User: The target is a DUF1573 domain-containing protein from Bacteroidota, possibly a single domain of it. The site spans strands, loops and a helix near its N-terminus.

Target: MAKKVIICFIMLNSAAVFGQLAEFGFSDRVHKFDTTTEGEVLSHRYPFINSGDAPLVIAKHKVACECTQVTYPNQPILPGDTASIYMTFDSKGKIGWQYRTIELFANTKKSPTEIEFRVKVVNQR

Starting minibinder: SPEEERQLRQEFEALLQAMLIIEQSDDDFTEEDKDELMQRFENFAALAERFMSPEQREAMRQAFQEYLEELQ

In silico complex, binder last:
């Protein structure tokens, strides 16, 4: 009953809502951290503009492990507005070169959109 | 007010977009996906407080929650 109402409502609104796309306009999709000592928590901000024609909705993200935490607005980002993806990376137990991707699932032409960071993690001496 | 109605519609459309985005991903439906959609529903429901009775909002909440649980 209520399930069919939600599905019906989704179908009625789909064409109007999904006729236009948003787009991530990142200034830089790849960040290289300086060499760091194991145990440090690193952070970075990826600023972007919505360069598309529809409000940008980020529905979820994916990372390889909980060592990477990601934050972003849960409100739609209007065309022409700016926002940022914030991340932290906990380097404990991550000795060596780390090449990591954050996948952002959104109403953009390419979904997921990928942003990256890299860091060499060394032992404390 | 017309501004409040625009905000309500914007939040509802964002919820629908999020549902479609998650459905179109090639991933299984996770607890994190459910939490995201429930949060967006709550954002919508808070704005709908002035336009719907508490009984209507709760019925809709329960239906939406049951729908999401069936996807898991």

How are mutants of this binder judged?

Expert: Every binding verdict comes from scoring a predicted structure, so structures and outcomes alike are computed, not measured. Each mutant is made from, and compared with, the working design, meaning the best so far.

User: In the binder, Ile21 packs against target Val57, Ala59, Phe105, Ala106 and Asn107, Ile22 meets target Ala59, and Asp27 salt-bridges target Lys60 and Lys62. Does Ile21Ser+Ile22Val+Asp27Glu lose affinity?

Expert: Yes, predicted affinity falls sharply. No reliable pose emerges, and this mutant cannot separate the three effects.

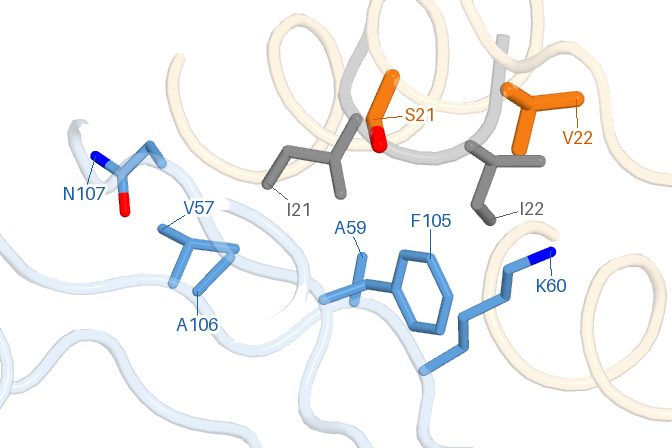
Ile21Ser and Ile22Val near target Ala59 and Phe105, with old side chains gray, new ones orange and target residues blue. Here and below, any dashes link polar atoms that lie close in one sampled model; the text follows the consensus of the predictions, so the two can differ.

User: Binder Ala63, in helix 3, has no steady target contact. Is Ala63Glu likely to make the binder stickier?

Expert: No, predicted binding is about unchanged, so alanine stays. Glutamate finds no partner either, probably being too far from the target.

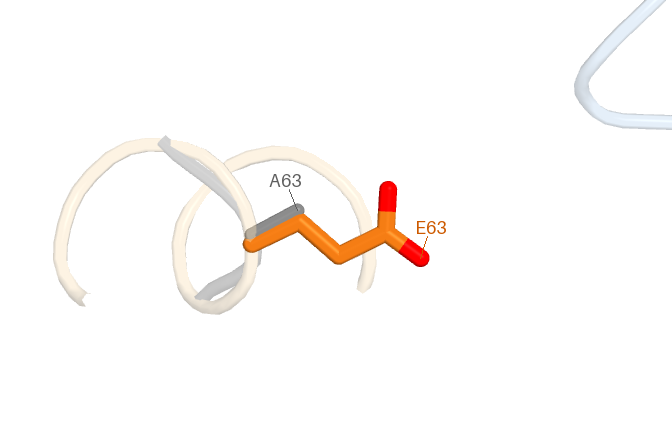
Ala63Glu, with no target residue close enough to draw.

User: Phe12Tyr+Ile21Gln+Asp33Trp replaces a phenylalanine without steady contact, that well-packed isoleucine, and a salt bridge to target Lys60. Is it beneficial for engagement?

Expert: No, it is predicted to be strongly detrimental, with no dependable pose. Lost packing or lost charge pairing could each contribute.

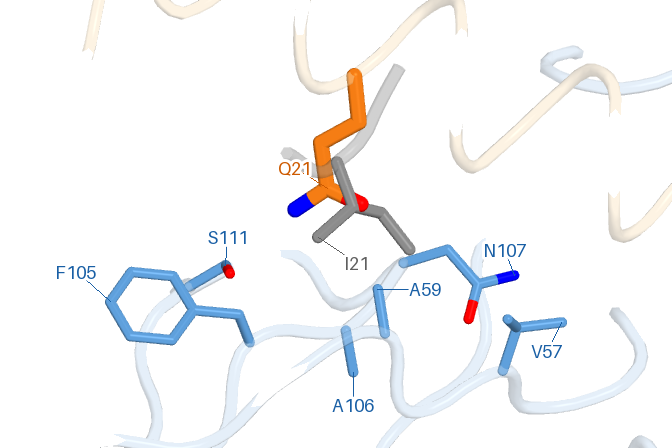
Ile21Gln near target Val57, Ala59 and Phe105.

User: Binder Leu16 grazes target Ile10, Asn13 and Phe18. Does Leu16Gln+Ile21Ser, which also replaces the isoleucine on the strands, lose affinity?

Expert: Yes, the computed loss is large. The binder's placement is uncertain, and either mutation might be responsible.

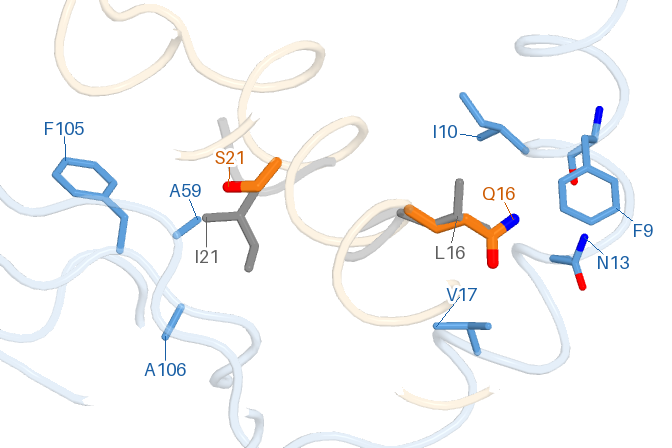
Leu16Gln+Ile21Ser near target Ile10, Asn13, Ala59 and Phe105.

User: Is Ile21Ser alone, at the contact with target Ala59 and Phe105, likely to make the binder stickier?

Expert: No, it is predicted to be far less sticky, with no convincing pose. Small, polar serine probably cannot cover this largely nonpolar patch, which could explain both earlier serine mutants.

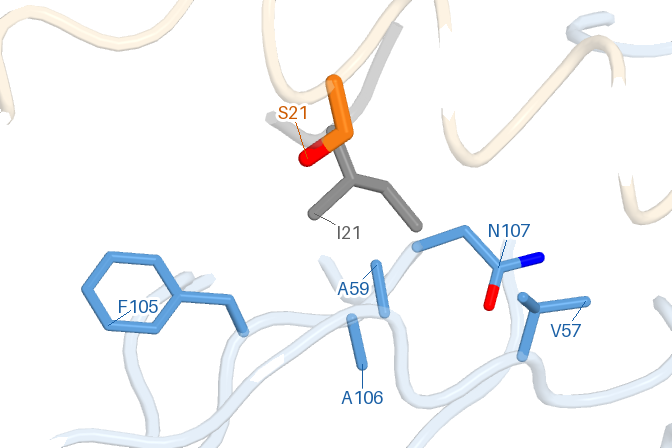
Ile21Ser beside target Val57, Ala59 and Phe105.

User: Can Phe12Trp+Ile22Val be regarded as beneficial? Of the old residues, only Ile22 has a steady partner, target Ala59.

Expert: No, it is modelled as very detrimental. Without a trustworthy pose, contacts cannot show which mutation matters.

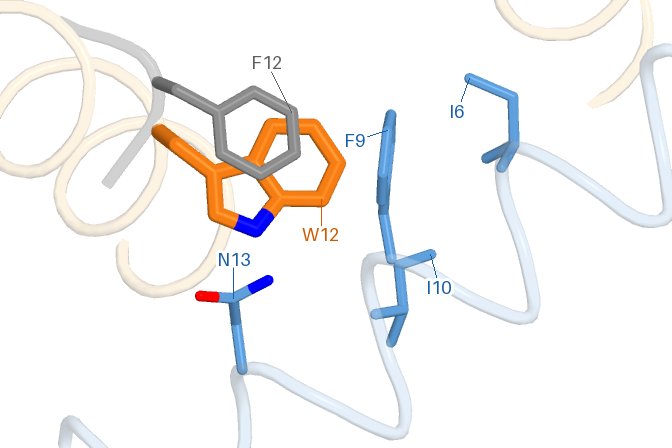
Phe12Trp near target Ile6, Phe9 and Ile10.

User: Does Ile22Val alone, shortening the side chain against target Ala59, lose affinity?

Expert: Yes, much of the predicted affinity goes, along with any settled pose. Valine is only one carbon smaller, suggesting that this contact needs isoleucine's full reach.

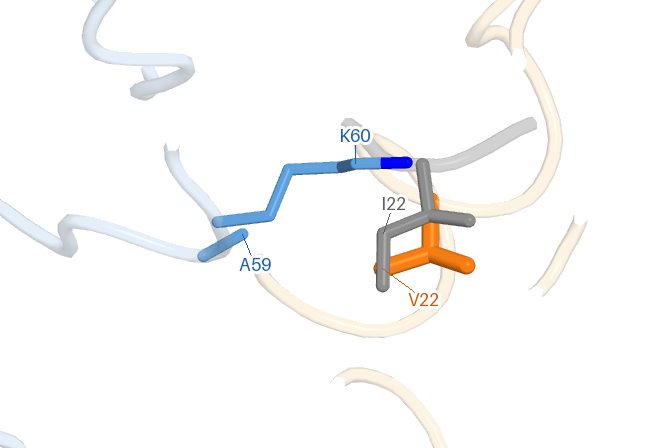
Ile22Val beside target Ala59 and Lys60.

User: Binder Arg40, in helix 2, hydrogen-bonds to the target backbone at Ile58 and Asn74. Is Arg40Val likely to be stickier?

Expert: No, expect it to be far less sticky. No reliable complex is predicted, plausibly because valine's short side chain can neither reach that backbone nor hydrogen-bond.

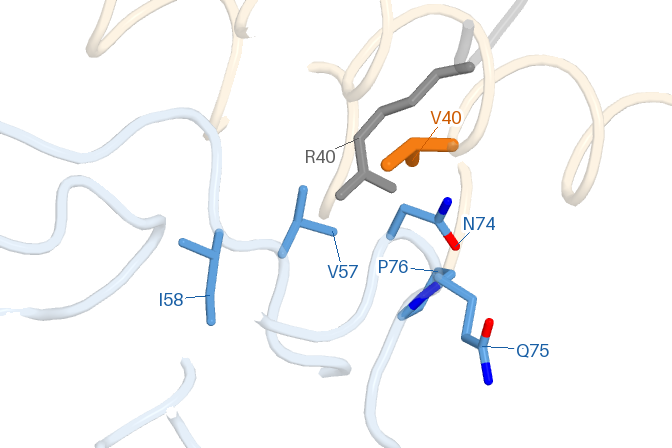
Arg40Val near target Ile58 and Asn74.

User: Binder Ile22 rests on target Ala59, while binder Asn43 brushes target Asn74 and Gln75. Can Ile22Ala+Asn43Asp be considered beneficial?

Expert: No, it is computed to be highly detrimental, leaving the pose unresolved. That fits a need for bulk at binder position 22, though the aspartate may contribute.

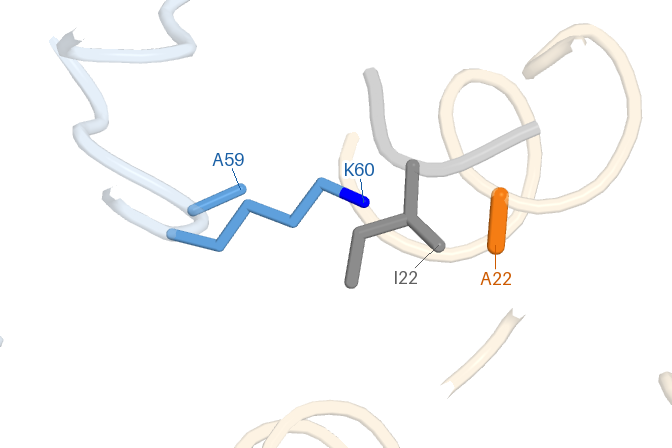
Ile22Ala beside target Ala59 and Lys60.

User: Binder Tyr67, in helix 3, makes no lasting target contact. Does Tyr67Phe lose affinity?

Expert: Yes, predicted affinity drops. Phenylalanine makes no steady contact either, but the pose shifts, parting binder Glu13 from target Val17 and binder Gln17 from target Phe18. The contacts do not explain why removing a hydroxyl does this.

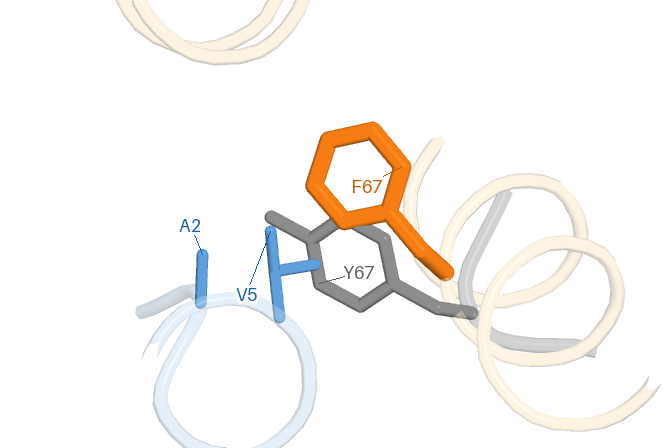
Tyr67Phe near target Ala2 and Val5.

User: Leu16Tyr+Asn43Thr changes two light contacts, around target Ile10 and Asn74 respectively. Is it likely to be stickier?

Expert: No, it is modelled as less sticky. Its placement is doubtful, so the cause remains open.

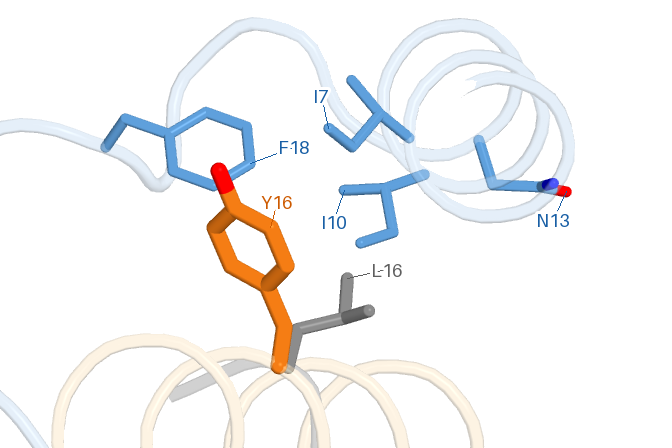
Leu16Tyr near target Ile10, Asn13 and Phe18.

User: Is Leu16Thr beneficial by itself, where leucine skims the target helix?

Expert: No, it is predicted to be detrimental, with no clear pose. Threonine branches close to the backbone, so it may suit the binder's helix poorly or fall short of the target.

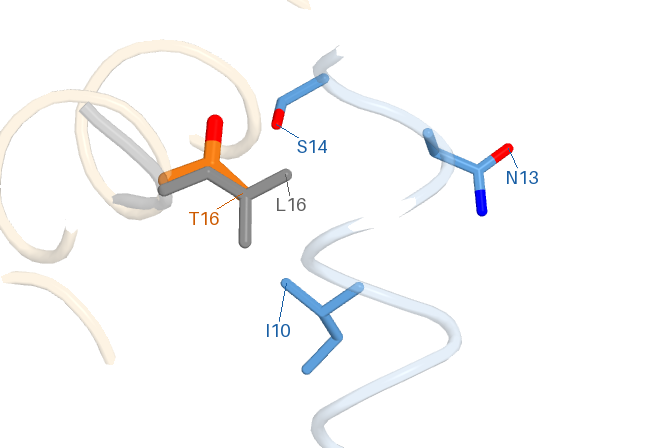
Leu16Thr near target Ile10, Asn13 and Ser14.

User: Asp27, in the binder's loop, pairs with target Lys60 and Lys62, and Glu36, in its second helix, lies against target Ala59. Does Asp27Glu+Glu36Arg lose affinity?

Expert: No, it gains greatly in predicted affinity and replaces the start as the working design. Binder Arg36 hydrogen-bonds to target Asn74 and the backbone of Ile58 and Pro73, and packs against Tyr72 and Asn74. Binder Glu27 keeps the salt bridge to target Lys62 and reaches Phe105, though it approaches the like-charged Glu103.

Target Lys60 gains a backbone hydrogen bond from binder Asp28 and packing from Asp33, but loses its bond to Ser25. Binder Ile21 leaves target Val57. Arginine's long reach to backbone carbonyls is a plausible source of the gain, but neither mutation is tested alone.

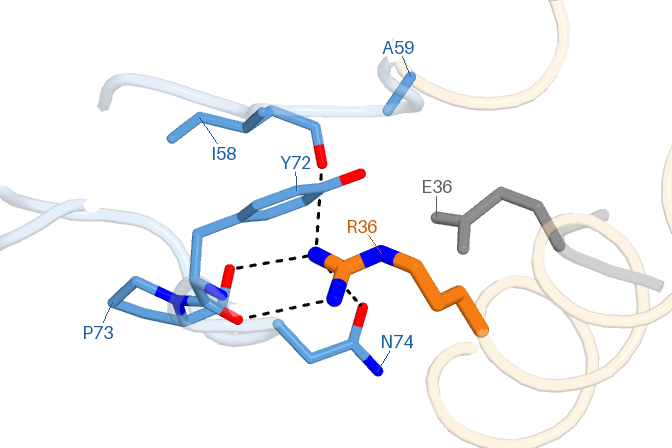
Glu36Arg among target Ile58, Tyr72, Pro73 and Asn74.

User: Binder Phe12 now leans on target Phe9. Is Phe12Trp likely to add stickiness?

Expert: No, predicted binding is much the same, so phenylalanine stays. Tryptophan holds no steady contact, and other binder contacts with target Ile10 and Lys3 disappear, suggesting that these contribute little.

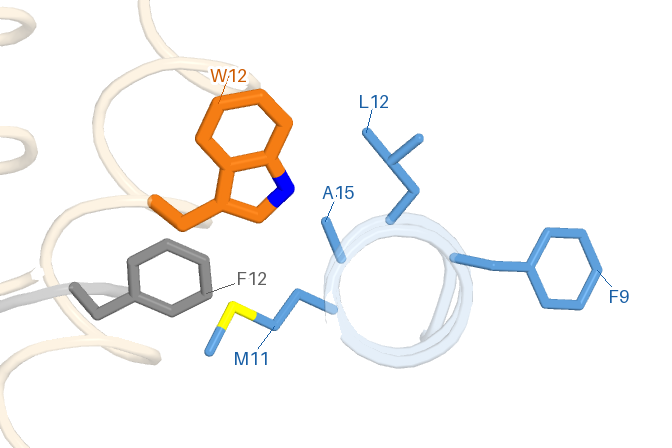
Phe12Trp near target Phe9, Met11 and Leu12.

User: Binder Gln10, in helix 1, only just reaches target Pro76 and Leu78. Can Gln10Leu be regarded as beneficial?

Expert: Yes, it is predicted to be beneficial and joins the working design. Leucine nestles against target Pro55, Pro76 and Leu78, although binder Leu71 loses target Lys3. A hydrophobic side chain probably matches these nonpolar loop residues better than an amide does.

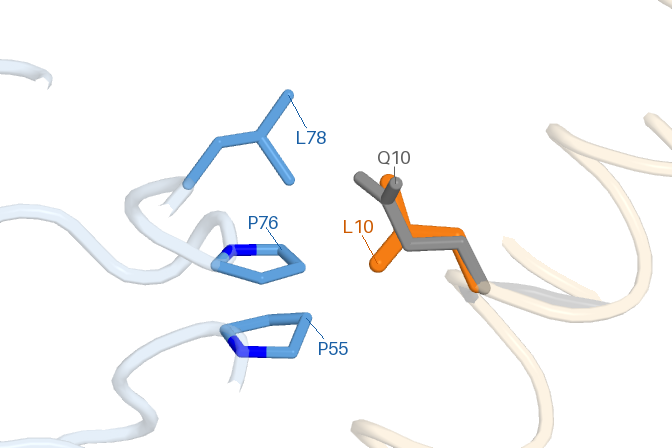
Gln10Leu beside target Pro55, Pro76 and Leu78.

User: Binder Ala14 sits against target Pro76, and binder Glu32 grazes target His61 and Val70. Does Ala14Leu+Glu32Ile lose affinity?

Expert: Yes, computed affinity falls steeply, and no credible pose remains. Leucine may crowd the proline, but its effect is not isolated.

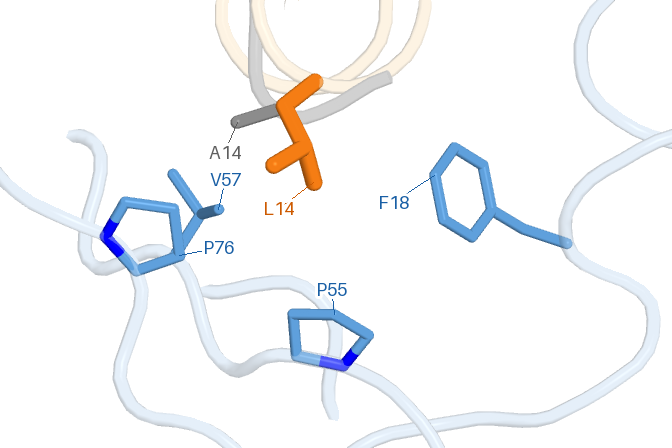
Ala14Leu near target Pro55, Val57 and Pro76.

User: Binder Ile21 still covers target Ala59, Phe105, Ala106 and Asn107. Is Ile21Ser likely to make the current working design stickier?

Expert: No, it is again predicted to be far less sticky, with no secure pose. The contacts gained elsewhere apparently cannot replace this packing.

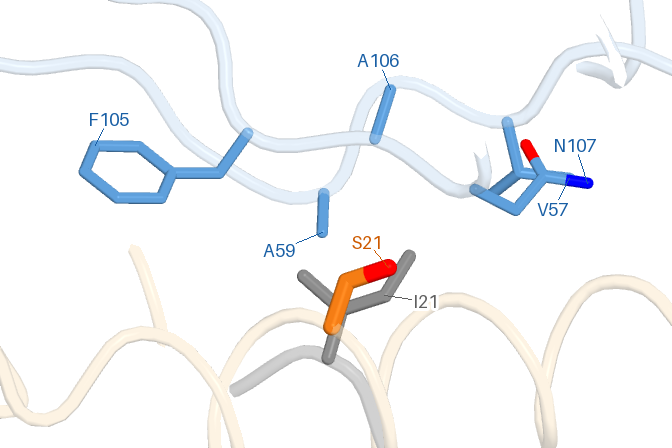
Ile21Ser near target Ala59, Phe105 and Asn107.

User: Binder Leu16 brushes the target helix, Ser25 touches target Phe105, and Arg40 hydrogen-bonds to target Ile58 and Asn74. Is Leu16Gln+Ser25Ala+Arg40Tyr beneficial for engagement?

Expert: Yes, it is modelled as beneficial and becomes the working design. Binder Gln16 hydrogen-bonds to the backbone of target Ile10 and packs against Asn13, while binder Ala25 stays on target Phe105. Binder Tyr40 retains the bond to target Ile58's backbone and lies against Val57, Asn74 and Gln75. Among other adjustments, binder Ile22 gains target Lys60 and binder Gln17 loses target Asn107.

Tyrosine offers reach and a hydrogen-bond donor, which may explain its contrast with valine, though no single mutation can take the credit.

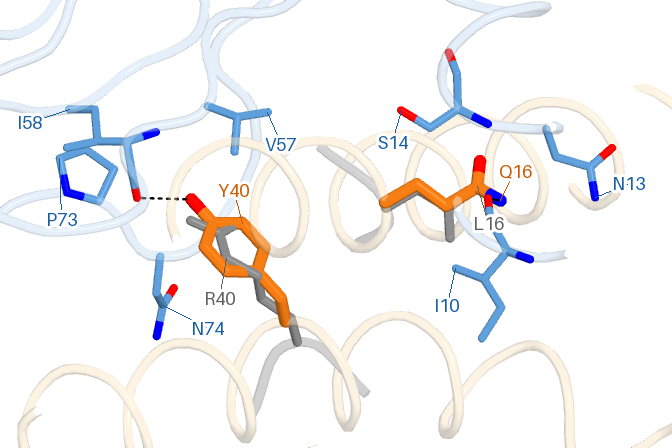
Arg40Tyr and Leu16Gln with target Ile10, Asn13, Ile58 and Asn74.

User: Binder Glu11 lightly touches target Pro76, and binder Gln17 rests on target Val57. Does Glu11Leu+Gln17Asn lose affinity?

Expert: Yes, the predicted loss is large, so neither is kept. Binder Leu11 meets target Pro55 and Pro76, and binder Asn17 hydrogen-bonds to the backbone of target Gln20. However, the pose shifts: binder Leu10 loses target Pro76 and Leu78, and binder Ala14 trades target Pro76 for Pro55. The new contacts seem to come at the cost of a better arrangement.

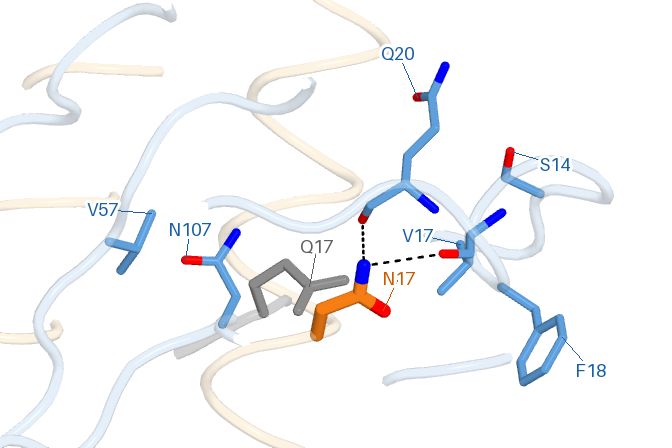
Gln17Asn near target Gln20, Val57 and Asn107.

User: Which design comes out best overall?

Expert: The one carrying Gln10Leu+Leu16Gln+Ser25Ala+Asp27Glu+Glu36Arg+Arg40Tyr. It is predicted to bind far better than the start, with a confidently modelled interface.

Final design: SPEEERQLRLEFEALQQAMLIIEQADEDFTEEDKDRLMQYFENFAALAERFMSPEQREAMRQAFQEYLEELQ

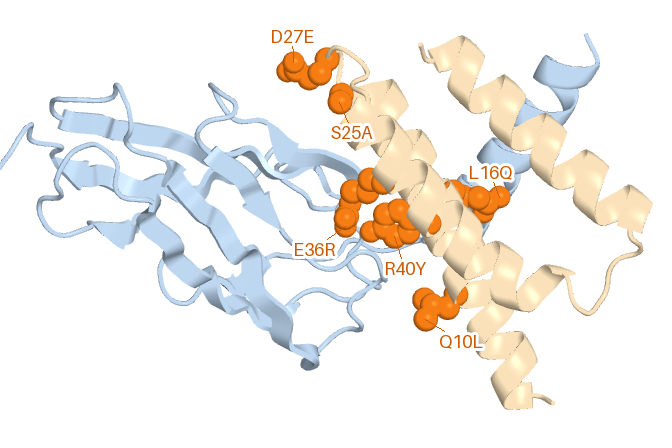
The whole final complex, with the target pale blue, the binder pale orange and side chains that differ from the start as orange spheres.

User: What does this target want from a binder?

Expert: The predictions favor hydrophobic packing from binder helix 1: isoleucines at 21 and 22 over the strands around target Ala59, and leucine at 10 against the target's loop prolines. From helix 2 they favor long hydrogen-bond donors, Arg36 and Tyr40, that reach the target backbone at Ile58. Acidic binder residues at 27 and 33 pair with target Lys62 and Lys60, and binder Gln16 bonds to the target helix. Support for these polar choices comes only from combined mutations.

The predictions argue against shrinking binder Ile21 or Ile22, placing short branched residues at 16 or 40, or removing the hydroxyl of binder Tyr67. More tentatively, they discourage bulk at binder position 14 and changes that pull Leu10 off its nonpolar patch.